# Mutating a nanobody against the UPF0102 protein SAMN02745129_3518

The target is the UPF0102 protein SAMN02745129_3518 from Pseudomonadota.

Target sequence: MTRARGDWAEQRACDFLQAQGLTPLARNVHCRFGEVDLVMQASNQLVFVEVKYRRSGGFGGASAAVTPAKQQKLRLAAQWYLQQHGWEDRPCRFDVVAMTGEHIDWIENAF

Starting nanobody sequence: EVQLVESGGGTVQPGGSLRLSCEVSGTIRNIQTMGWDRQAPGKQRELVATILRSGGLYYADSVKGRFAISRDKDKNTVYLEMNNLKPEDTAVYYCDVEQKDPETGEVTESWGQGTQVTVSS

Here is the predicted structure of the unmutated complex.
Amino acid sequence: MTRARGDWAEQRACDFLQAQGLTPLARNVHCRFGEVDLVMQASNQLVFVEVKYRRSGGFGGASAAVTPAKQQKLRLAAQWYLQQHGWEDRPCRFDVVAMTGEHIDWIENAF
Amino acid sequence: EVQLVESGGGTVQPGGSLRLSCEVSGTIRNIQTMGWDRQAPGKQRELVATILRSGGLYYADSVKGRFAISRDKDKNTVYLEMNNLKPEDTAVYYCDVEQKDPETGEVTESWGQGTQVTVSS
């Protein structure tokens, strides 16, 4: 149930970022201490993406803010992914794609 | 075949300290993470702390600031320093490692037999 909604939002975020010129490398990277929703490539830089979604009709939209605890889990999951591929020395960044209904806010280098 | 042997468990009073050790032997290659799980009676096993090959550190919220994980790269040994112990820390502590299969790239976990930590109230 929640995964089916998350998969939809992640697909939309991935399509949006591809339209911006990024290349998808992986989705739903999981390890025991964290997860990354999307891994994209922008030129020679790896981009780890947190997708946030909120259905329209509530107060405000999806927050682009990511808590310090979630940032730590994202950084650890990204490090895990990099070591799996031998890419520890590649430049990387963390982006947020915040979706409220059909609206998309893309925040580069969010943290 | 990787073998993991935990030691250092025991009984302590609240506020006490213990240091757990895990020696990793056998065919050791492509270790991705080393860490500690614990399981209290009647509870599910939970991840306590992990150290990545790259040096990243994870701690469960319940142990942050009290526990410290470290490794000795030369001896393939992982340690868990446990300070300011509380009765809720009572559990069997298991060493765990994730290894990457060199043929398939699959990541798998291995566990030791565990060491008992008891914090008497």

All structures and outcomes here are computed rather than measured, with each effect judged by comparing predicted interfaces.

## 1. Y58F + E98D

Is the binder variant Y58F + E98D better than, worse than or tied with its parent, the starting nanobody?

Prediction: Far worse. In the parent, binder Y58 in CDR2 rests against target F33 and L76, and binder E98 in CDR3 hydrogen-bonds to target W80. The variant cannot be placed reliably on the target. The shorter aspartate may fall short of target W80, though the lost tyrosine hydroxyl could also matter. Neither mutation is kept.

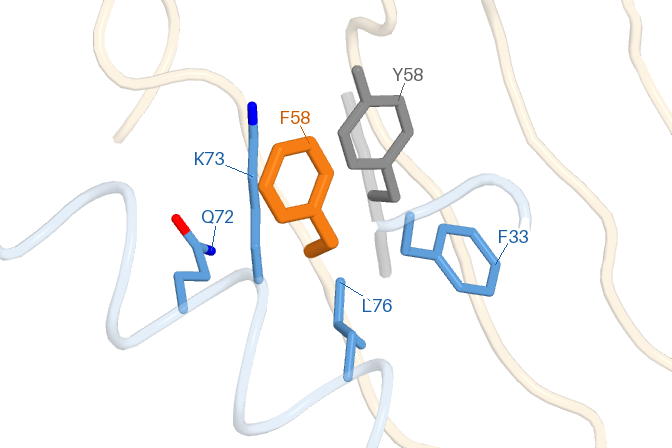
Y58F is shown with target F33, Q72, K73 and L76, with the old side chain gray, the new one orange and the target's residues blue. Dashes in these pictures mark polar contacts in a single prediction; the description keeps to bonds found in a majority of the models.

## 2. Q32V + T50V + L52T + R53G

How would Q32V + T50V + L52T + R53G change the interaction with the target?

Prediction: It would be expected to weaken it greatly. The parent's Q32 hydrogen-bonds to target Q83 and Q84, its T50 and L52 meet target F33, and its R53 forms a salt bridge with target E88. No dependable complex emerges, perhaps because polar groups, a charge and leucine's bulk disappear together. The parent stays.

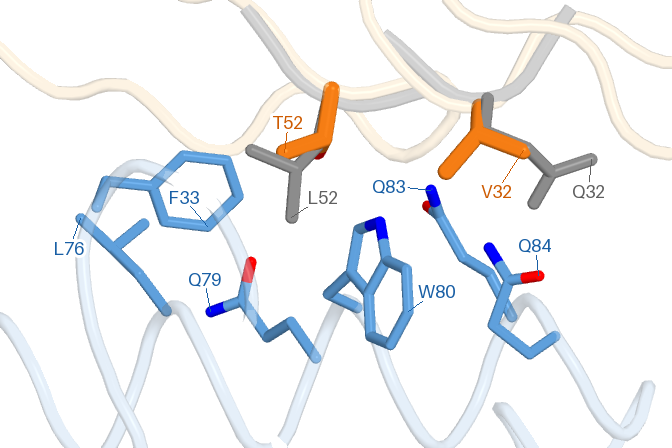
L52T and Q32V are overlaid on the parent's pose near target F33, W80, Q83 and Q84.

## 3. L52V + E109S

True or false: with L52V + E109S, the nanobody is predicted to bind less well than the parent.

Prediction: True, by a wide margin. Binder L52 nestles among target F33, Q79, W80 and Q83, while binder E109 pairs with target R32. The variant's placement is uncertain. Valine may be too short to fill leucine's space, but its effect cannot be separated from the serine's. Both are discarded.

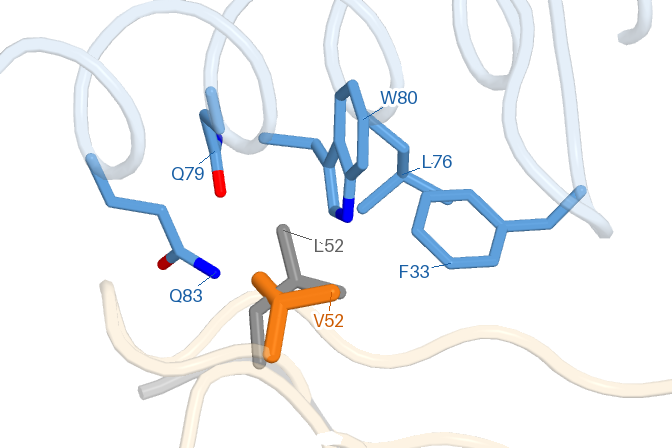
L52V is overlaid on the parent's pose among target F33, L76, Q79, W80 and Q83.

## 4. S54T + E109N

Does S54T + E109N affect how the nanobody binds the target?

Prediction: It seems to: modelled binding improves. Binder T54 in CDR2 keeps serine's hydrogen bond to target Q79 and bonds to target Q83 through its side chain, where serine uses its backbone. Binder N109 gives up the salt bridge to target R32, so that pairing appears dispensable. Either mutation could supply the gain, and this variant becomes the parent.

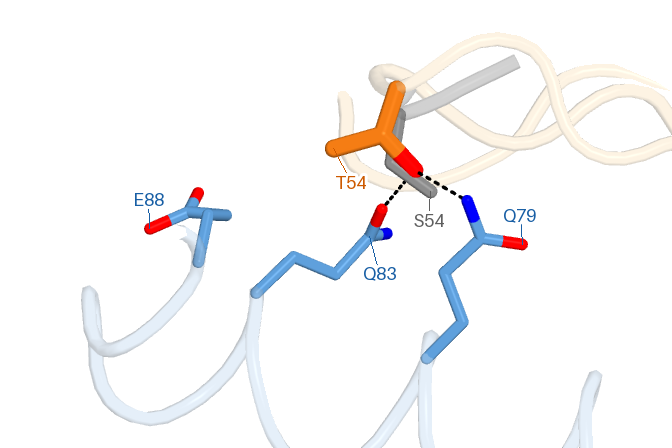
S54T is shown beside target Q79, Q83 and E88.

## 5. G56P + E98Q

Which tag fits G56P + E98Q: better, worse or tie?

Prediction: Tie. Binder G56 only grazes target L76 and Q79, whereas proline settles against the latter. Binder Q98 retains the hydrogen bond to target W80 but loses the packing there. Length and hydrogen bonding may matter more than charge at position 98, unless the mutations offset each other. The parent is retained.

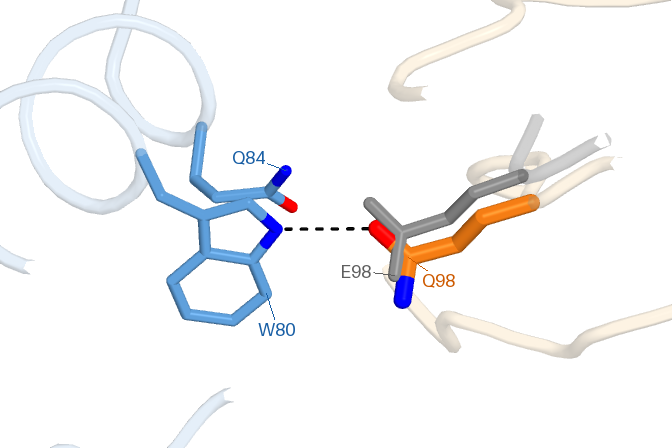
E98Q is shown beside target W80 and Q84.

## 6. Q32Y + E98G

What would Q32Y + E98G do to the interaction?

Prediction: It would sharply weaken computed binding. The parent's Q32 in CDR1 hydrogen-bonds to target Q83 and Q84, and its E98 both bonds to and lies against target W80. The variant finds no convincing position. Glycine has no side chain to offer the tryptophan, and tyrosine may crowd the glutamines. Neither is kept.

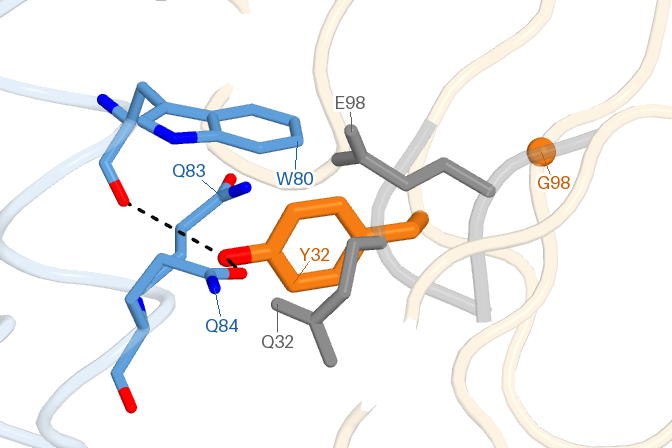
Q32Y and E98G are shown with target W80, Q83 and Q84.

## 7. L57I + E103R

True or false: with L57I + E103R, predicted binding falls below the parent's.

Prediction: False; it is predicted to bind better. Binder residue 57 in CDR2 only brushes target Q72 and L76 as either leucine or isoleucine. Binder residue 103 in CDR3 makes no lasting contact before or after its charge is reversed. These contacts do not explain the gain. Both mutations carry forward into the new parent.

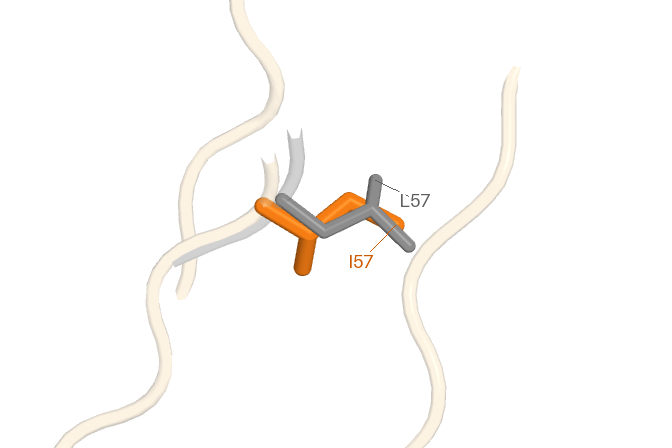
L57I is shown with no target residue close enough to be drawn.

## 8. G56F + N109S

Does G56F + N109S make a difference to binding?

Prediction: It seems to: modelled binding weakens greatly. Binder G56 makes a backbone hydrogen bond to target Q79 in this parent, which phenylalanine trades for packing. Binder S109 loses a faint touch with target R32. Binder Q32, R53 and T54 also each lose an interaction with target Q83, suggesting that the bulky ring may shift the loops along the helix. The parent stays.

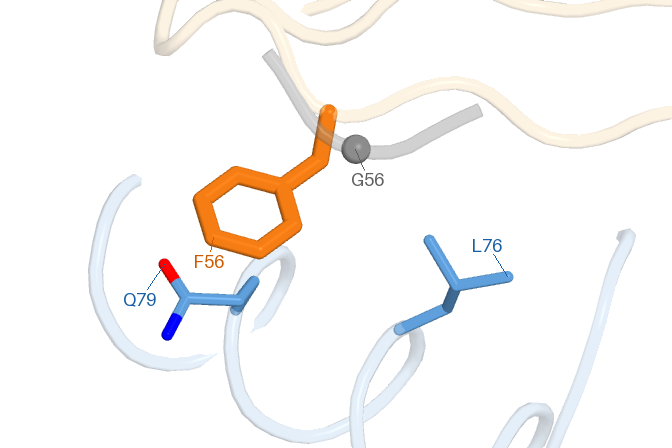
G56F is shown beside target L76 and Q79.

## 9. Q32S + T54V + Y58F + V107Y

Is Q32S + T54V + Y58F + V107Y better, worse or a tie?

Prediction: Worse. Binder S32 still bonds to target Q83 but no longer reaches target Q84. Binder V54, lacking a hydroxyl, loses the side-chain hydrogen bonds to target Q79 and Q83. Binder F58 keeps tyrosine's contacts with target F33 and L76. New packing by binder V54 and Y107, against target Q79 and Q84 respectively, apparently fails to compensate, and the variant is dropped.

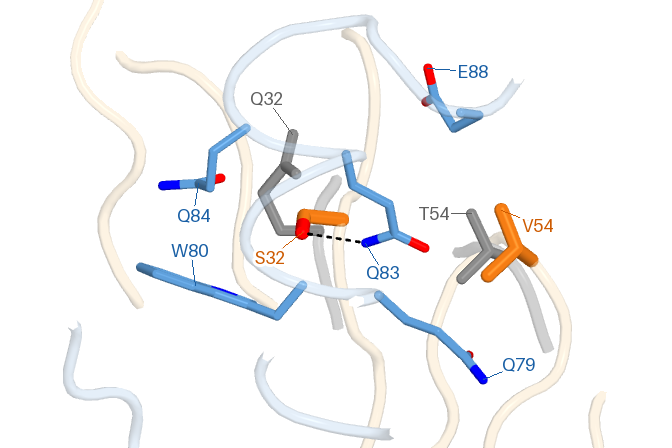
T54V and Q32S are shown with target Q79, W80, Q83, Q84 and E88.

## 10. T54Y + I57M + V107S + N109Q

How would T54Y + I57M + V107S + N109Q change the interaction?

Prediction: It would be expected to weaken it. Binder Y54 lies against target Q83 and E88 but loses threonine's side-chain hydrogen bonds. Neighbouring binder R53 loses packing and a hydrogen bond with target Q83, possibly displaced by the ring. Binder S107 gains a hydrogen bond to target Q84, while binder M57 and Q109 remain peripheral. None is kept.

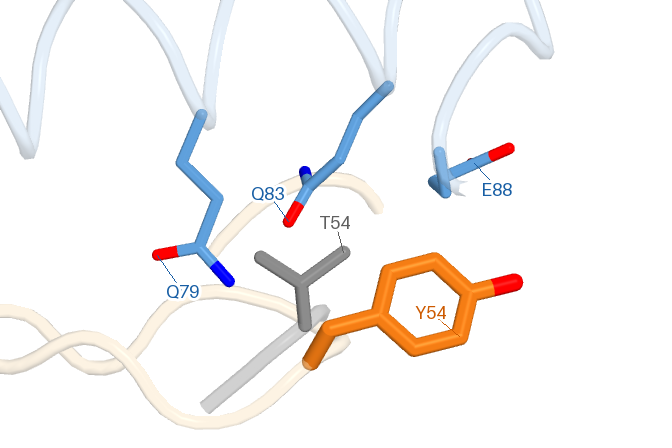
T54Y is shown beside target Q79, Q83 and E88.

## 11. I28T + M34K + T54L + V107L

True or false: with I28T + M34K + T54L + V107L, the nanobody is no longer expected to bind as well as the parent.

Prediction: False; computed binding improves. Binder L54 gives up threonine's side-chain hydrogen bonds but fits against target Q79, Q83 and E88, keeping its backbone bond to Q83. Binder L107 covers target W80 and Q84, where valine only skims Q84. Binder positions 28 and 34 in CDR1 make no stable contact in either design. Leucine's longer nonpolar reach plausibly helps, although no mutation is tested alone. This variant becomes the parent.

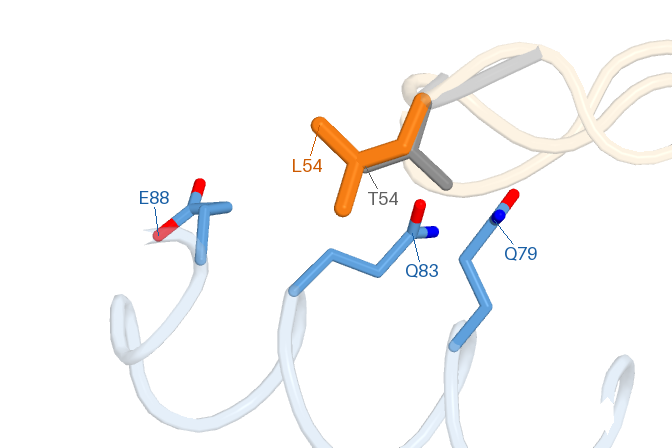
T54L is shown beside target Q79, Q83 and E88.

## 12. Q32T + L52N + G56Q + E98Y

Does Q32T + L52N + G56Q + E98Y affect binding?

Prediction: It seems to: predicted binding is far weaker. The parent's Q32, G56 and E98 hydrogen-bond to target Q83, Q79 and W80 respectively, and its L52 sits against target F33, Q79 and W80. No reliable arrangement emerges for the variant. Polar asparagine probably suits the aromatic patch poorly, but any of the mutations could contribute. The parent stands.

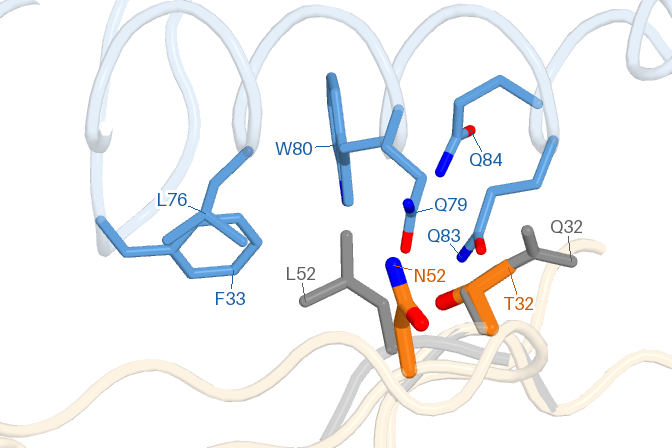
L52N and Q32T are overlaid on the parent's pose near target F33, Q79, W80 and Q83.

## 13. T33P + L52N + G56A + I57F

Which tag fits T33P + L52N + G56A + I57F: better, worse or tie?

Prediction: Worse, by a large margin. Binder T33 and L52 both touch target F33 in the parent, while binder G56 bonds to target Q79 and binder I57 lies at the rim. The variant's position is unresolved. Proline may distort CDR1 while asparagine removes nonpolar cover from the target's ring. All are discarded.

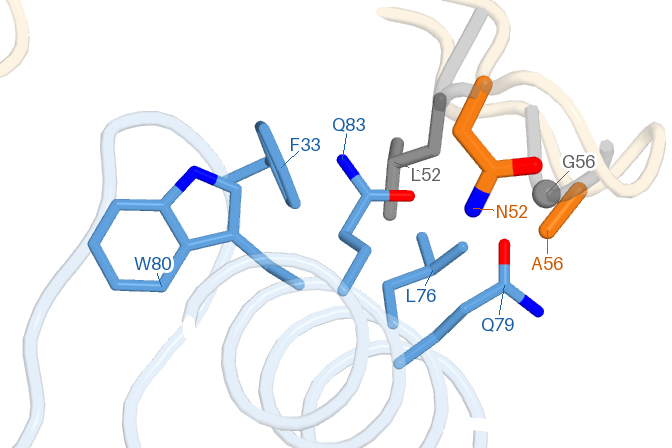
L52N and G56A are overlaid on the parent's pose near target F33, L76, Q79 and W80.

## 14. R53Q + G56E + D96S + E98T

What would R53Q + G56E + D96S + E98T do to the interaction?

Prediction: It would greatly weaken modelled binding. Binder E56 gains packing, a hydrogen bond to target Q72 and a salt bridge with target R75. However, binder Q53 loses the bridge to target E88, binder T98 loses hold of target W80, and target R32 loses its bridges to binder positions 96 and 37. The new contacts apparently cannot replace these anchors, so the parent stays.

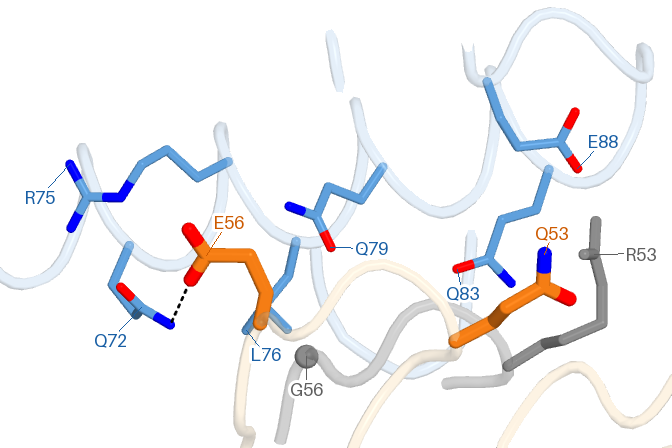
G56E and R53Q are shown with target Q72, R75, L76, Q79, Q83 and E88.

## 15. T33V + G56D

True or false: T33V + G56D is predicted to bind less well than the parent.

Prediction: True, and the predicted loss is large. The parent's T33 touches target F33, and its G56 backbone bonds to target Q79. The variant yields no trustworthy complex, leaving the cause unclear. Valine matches threonine's size but lacks its hydroxyl, and aspartate may disturb the CDR2 turn. Neither is kept.

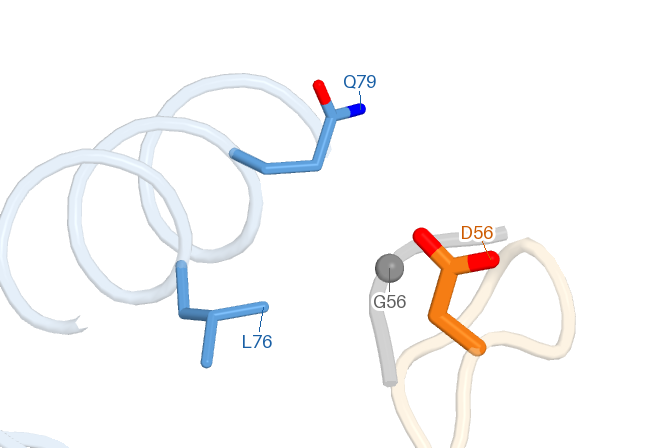
G56D is shown beside target L76 and Q79.

## 16. L54Y + Y58P

Does L54Y + Y58P alter how the nanobody binds?

Prediction: It seems to: computed binding drops steeply. In the parent, binder L54 fits against target Q79, Q83 and E88, and binder Y58 covers target F33 and L76. The variant has no well-defined placement. Proline removes an aromatic surface and may bend the backbone, while tyrosine may be too bulky at position 54. The parent is retained.

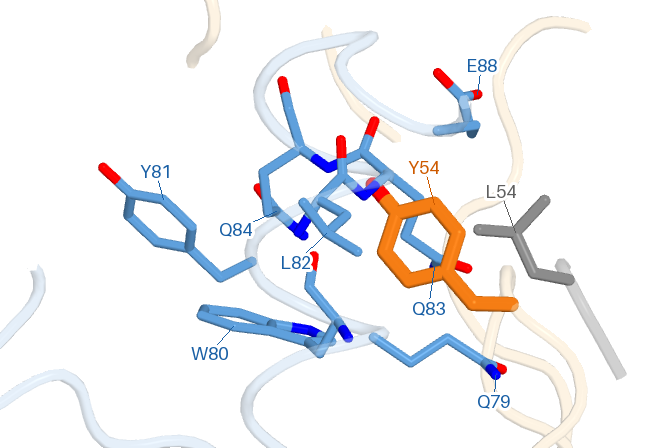
L54Y is overlaid on the parent's pose near target Q79, L82, Q83 and E88.

## 17. R53F + L54I + D96N + N109D

Is R53F + L54I + D96N + N109D better, worse or a tie?

Prediction: Far worse. Binder F53 keeps only a backbone bond to target Q83, losing the salt bridge to target E88, and binder I54 no longer lies against target Q83. Neutral binder N96 scarcely reaches target R32, and binder D109 does not take over that pairing. The lost charge pairs are a likely cause, though not an isolated one. The variant is dropped.

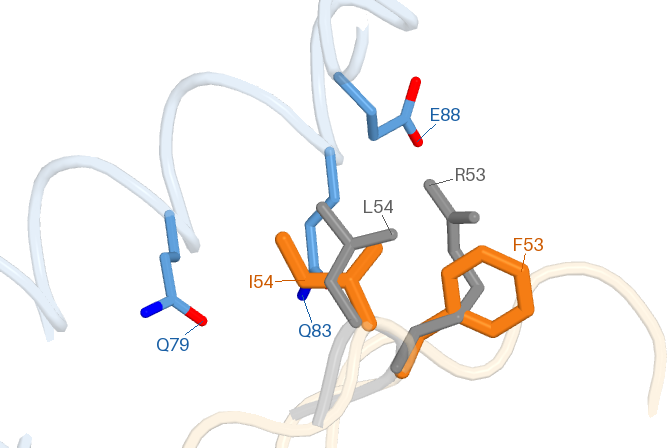
L54I and R53F are shown with target Q79, Q83 and E88.

## 18. R53K + I57Y + Y58R + D96E

How would R53K + I57Y + Y58R + D96E change the interaction?

Prediction: It would be expected to weaken it severely. The parent's R53 and D96 pair with target E88 and R32 respectively. Those charges survive, yet the variant cannot be positioned with confidence. Altered side-chain geometry may spoil the bridges, or binder R58 may suit nonpolar target F33 and L76 poorly. The larger residue at peripheral position 57 could also contribute. The parent stays.

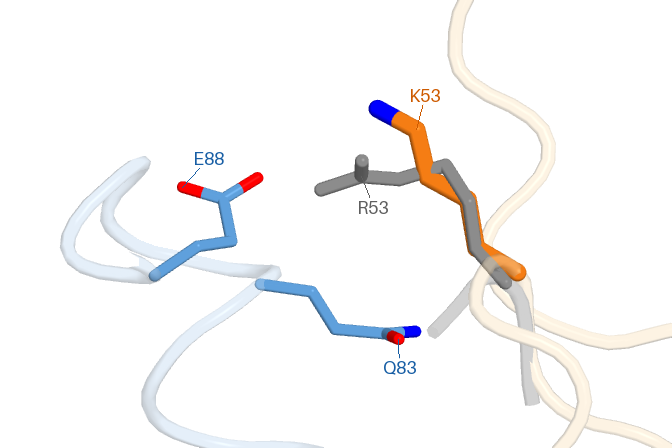
R53K is overlaid on the parent's pose beside target Q83 and E88.

## 19. E98V + K100Y

True or false: with E98V + K100Y, predicted binding falls short of the parent's.

Prediction: True, far short. Binder V98, small and nonpolar, loses contact with target W80. Binder Y100 only brushes target Q84, whose backbone accepts a hydrogen bond from the parent's lysine. Binder R53 also loses its bond to the backbone of target Q83. This part of CDR3 seems to need long polar side chains, and neither mutation is kept.

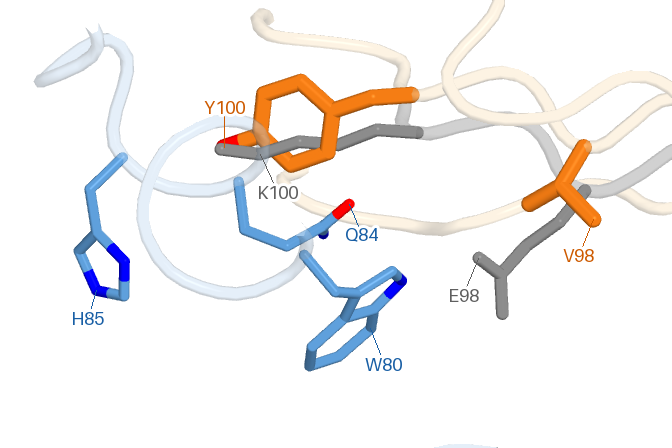
K100Y and E98V are shown with target W80, Q84 and H85.

## What the predictions favor

The best design is variant 11, which is predicted to bind far better than the starting nanobody. Relative to the start, it carries I28T + M34K + S54L + L57I + E103R + V107L + E109N.

Final sequence: EVQLVESGGGTVQPGGSLRLSCEVSGTTRNIQTKGWDRQAPGKQRELVATILRLGGIYYADSVKGRFAISRDKDKNTVYLEMNNLKPEDTAVYYCDVEQKDPRTGELTNSWGQGTQVTVSS

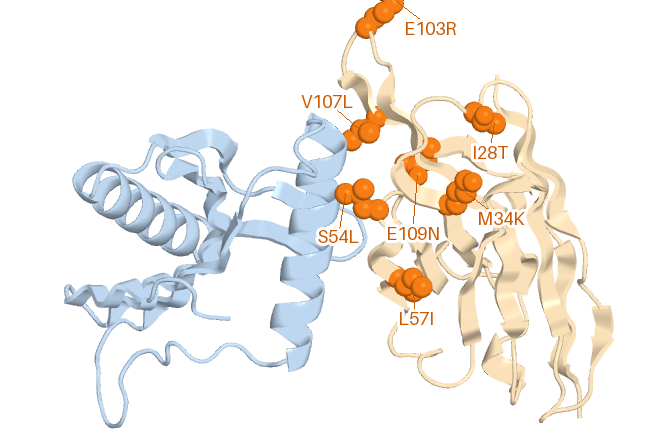
The final complex shows the target in pale blue and the binder in pale orange, with side chains that differ from the start as orange spheres.

Every variant combines mutations, so preferences at single positions are inferences. Around the target loop bearing R32 and F33, the predictions favor complementary charge beside nonpolar cover. Binder D37 and D96 pair with the arginine, while binder T33, L47, T50, L52 and Y58 surround the phenylalanine.

Along the target helix from Q79 to Q84, they favor long polar side chains on the binder: glutamine at 32, glutamate or perhaps glutamine at 98, lysine at 100, and arginine at 53, which also pairs with target E88. Leucines at binder positions 54 and 107 add packing against this helix. Glycine is the safest choice at 56, although proline appears in a tie, and position 109 need not be acidic.

The predictions argue against making binder L52 smaller or polar, shortening binder E98, placing tyrosine at 54, removing the ring at 58, or giving up the salt bridges at 53 and 96 for new contacts at the rim.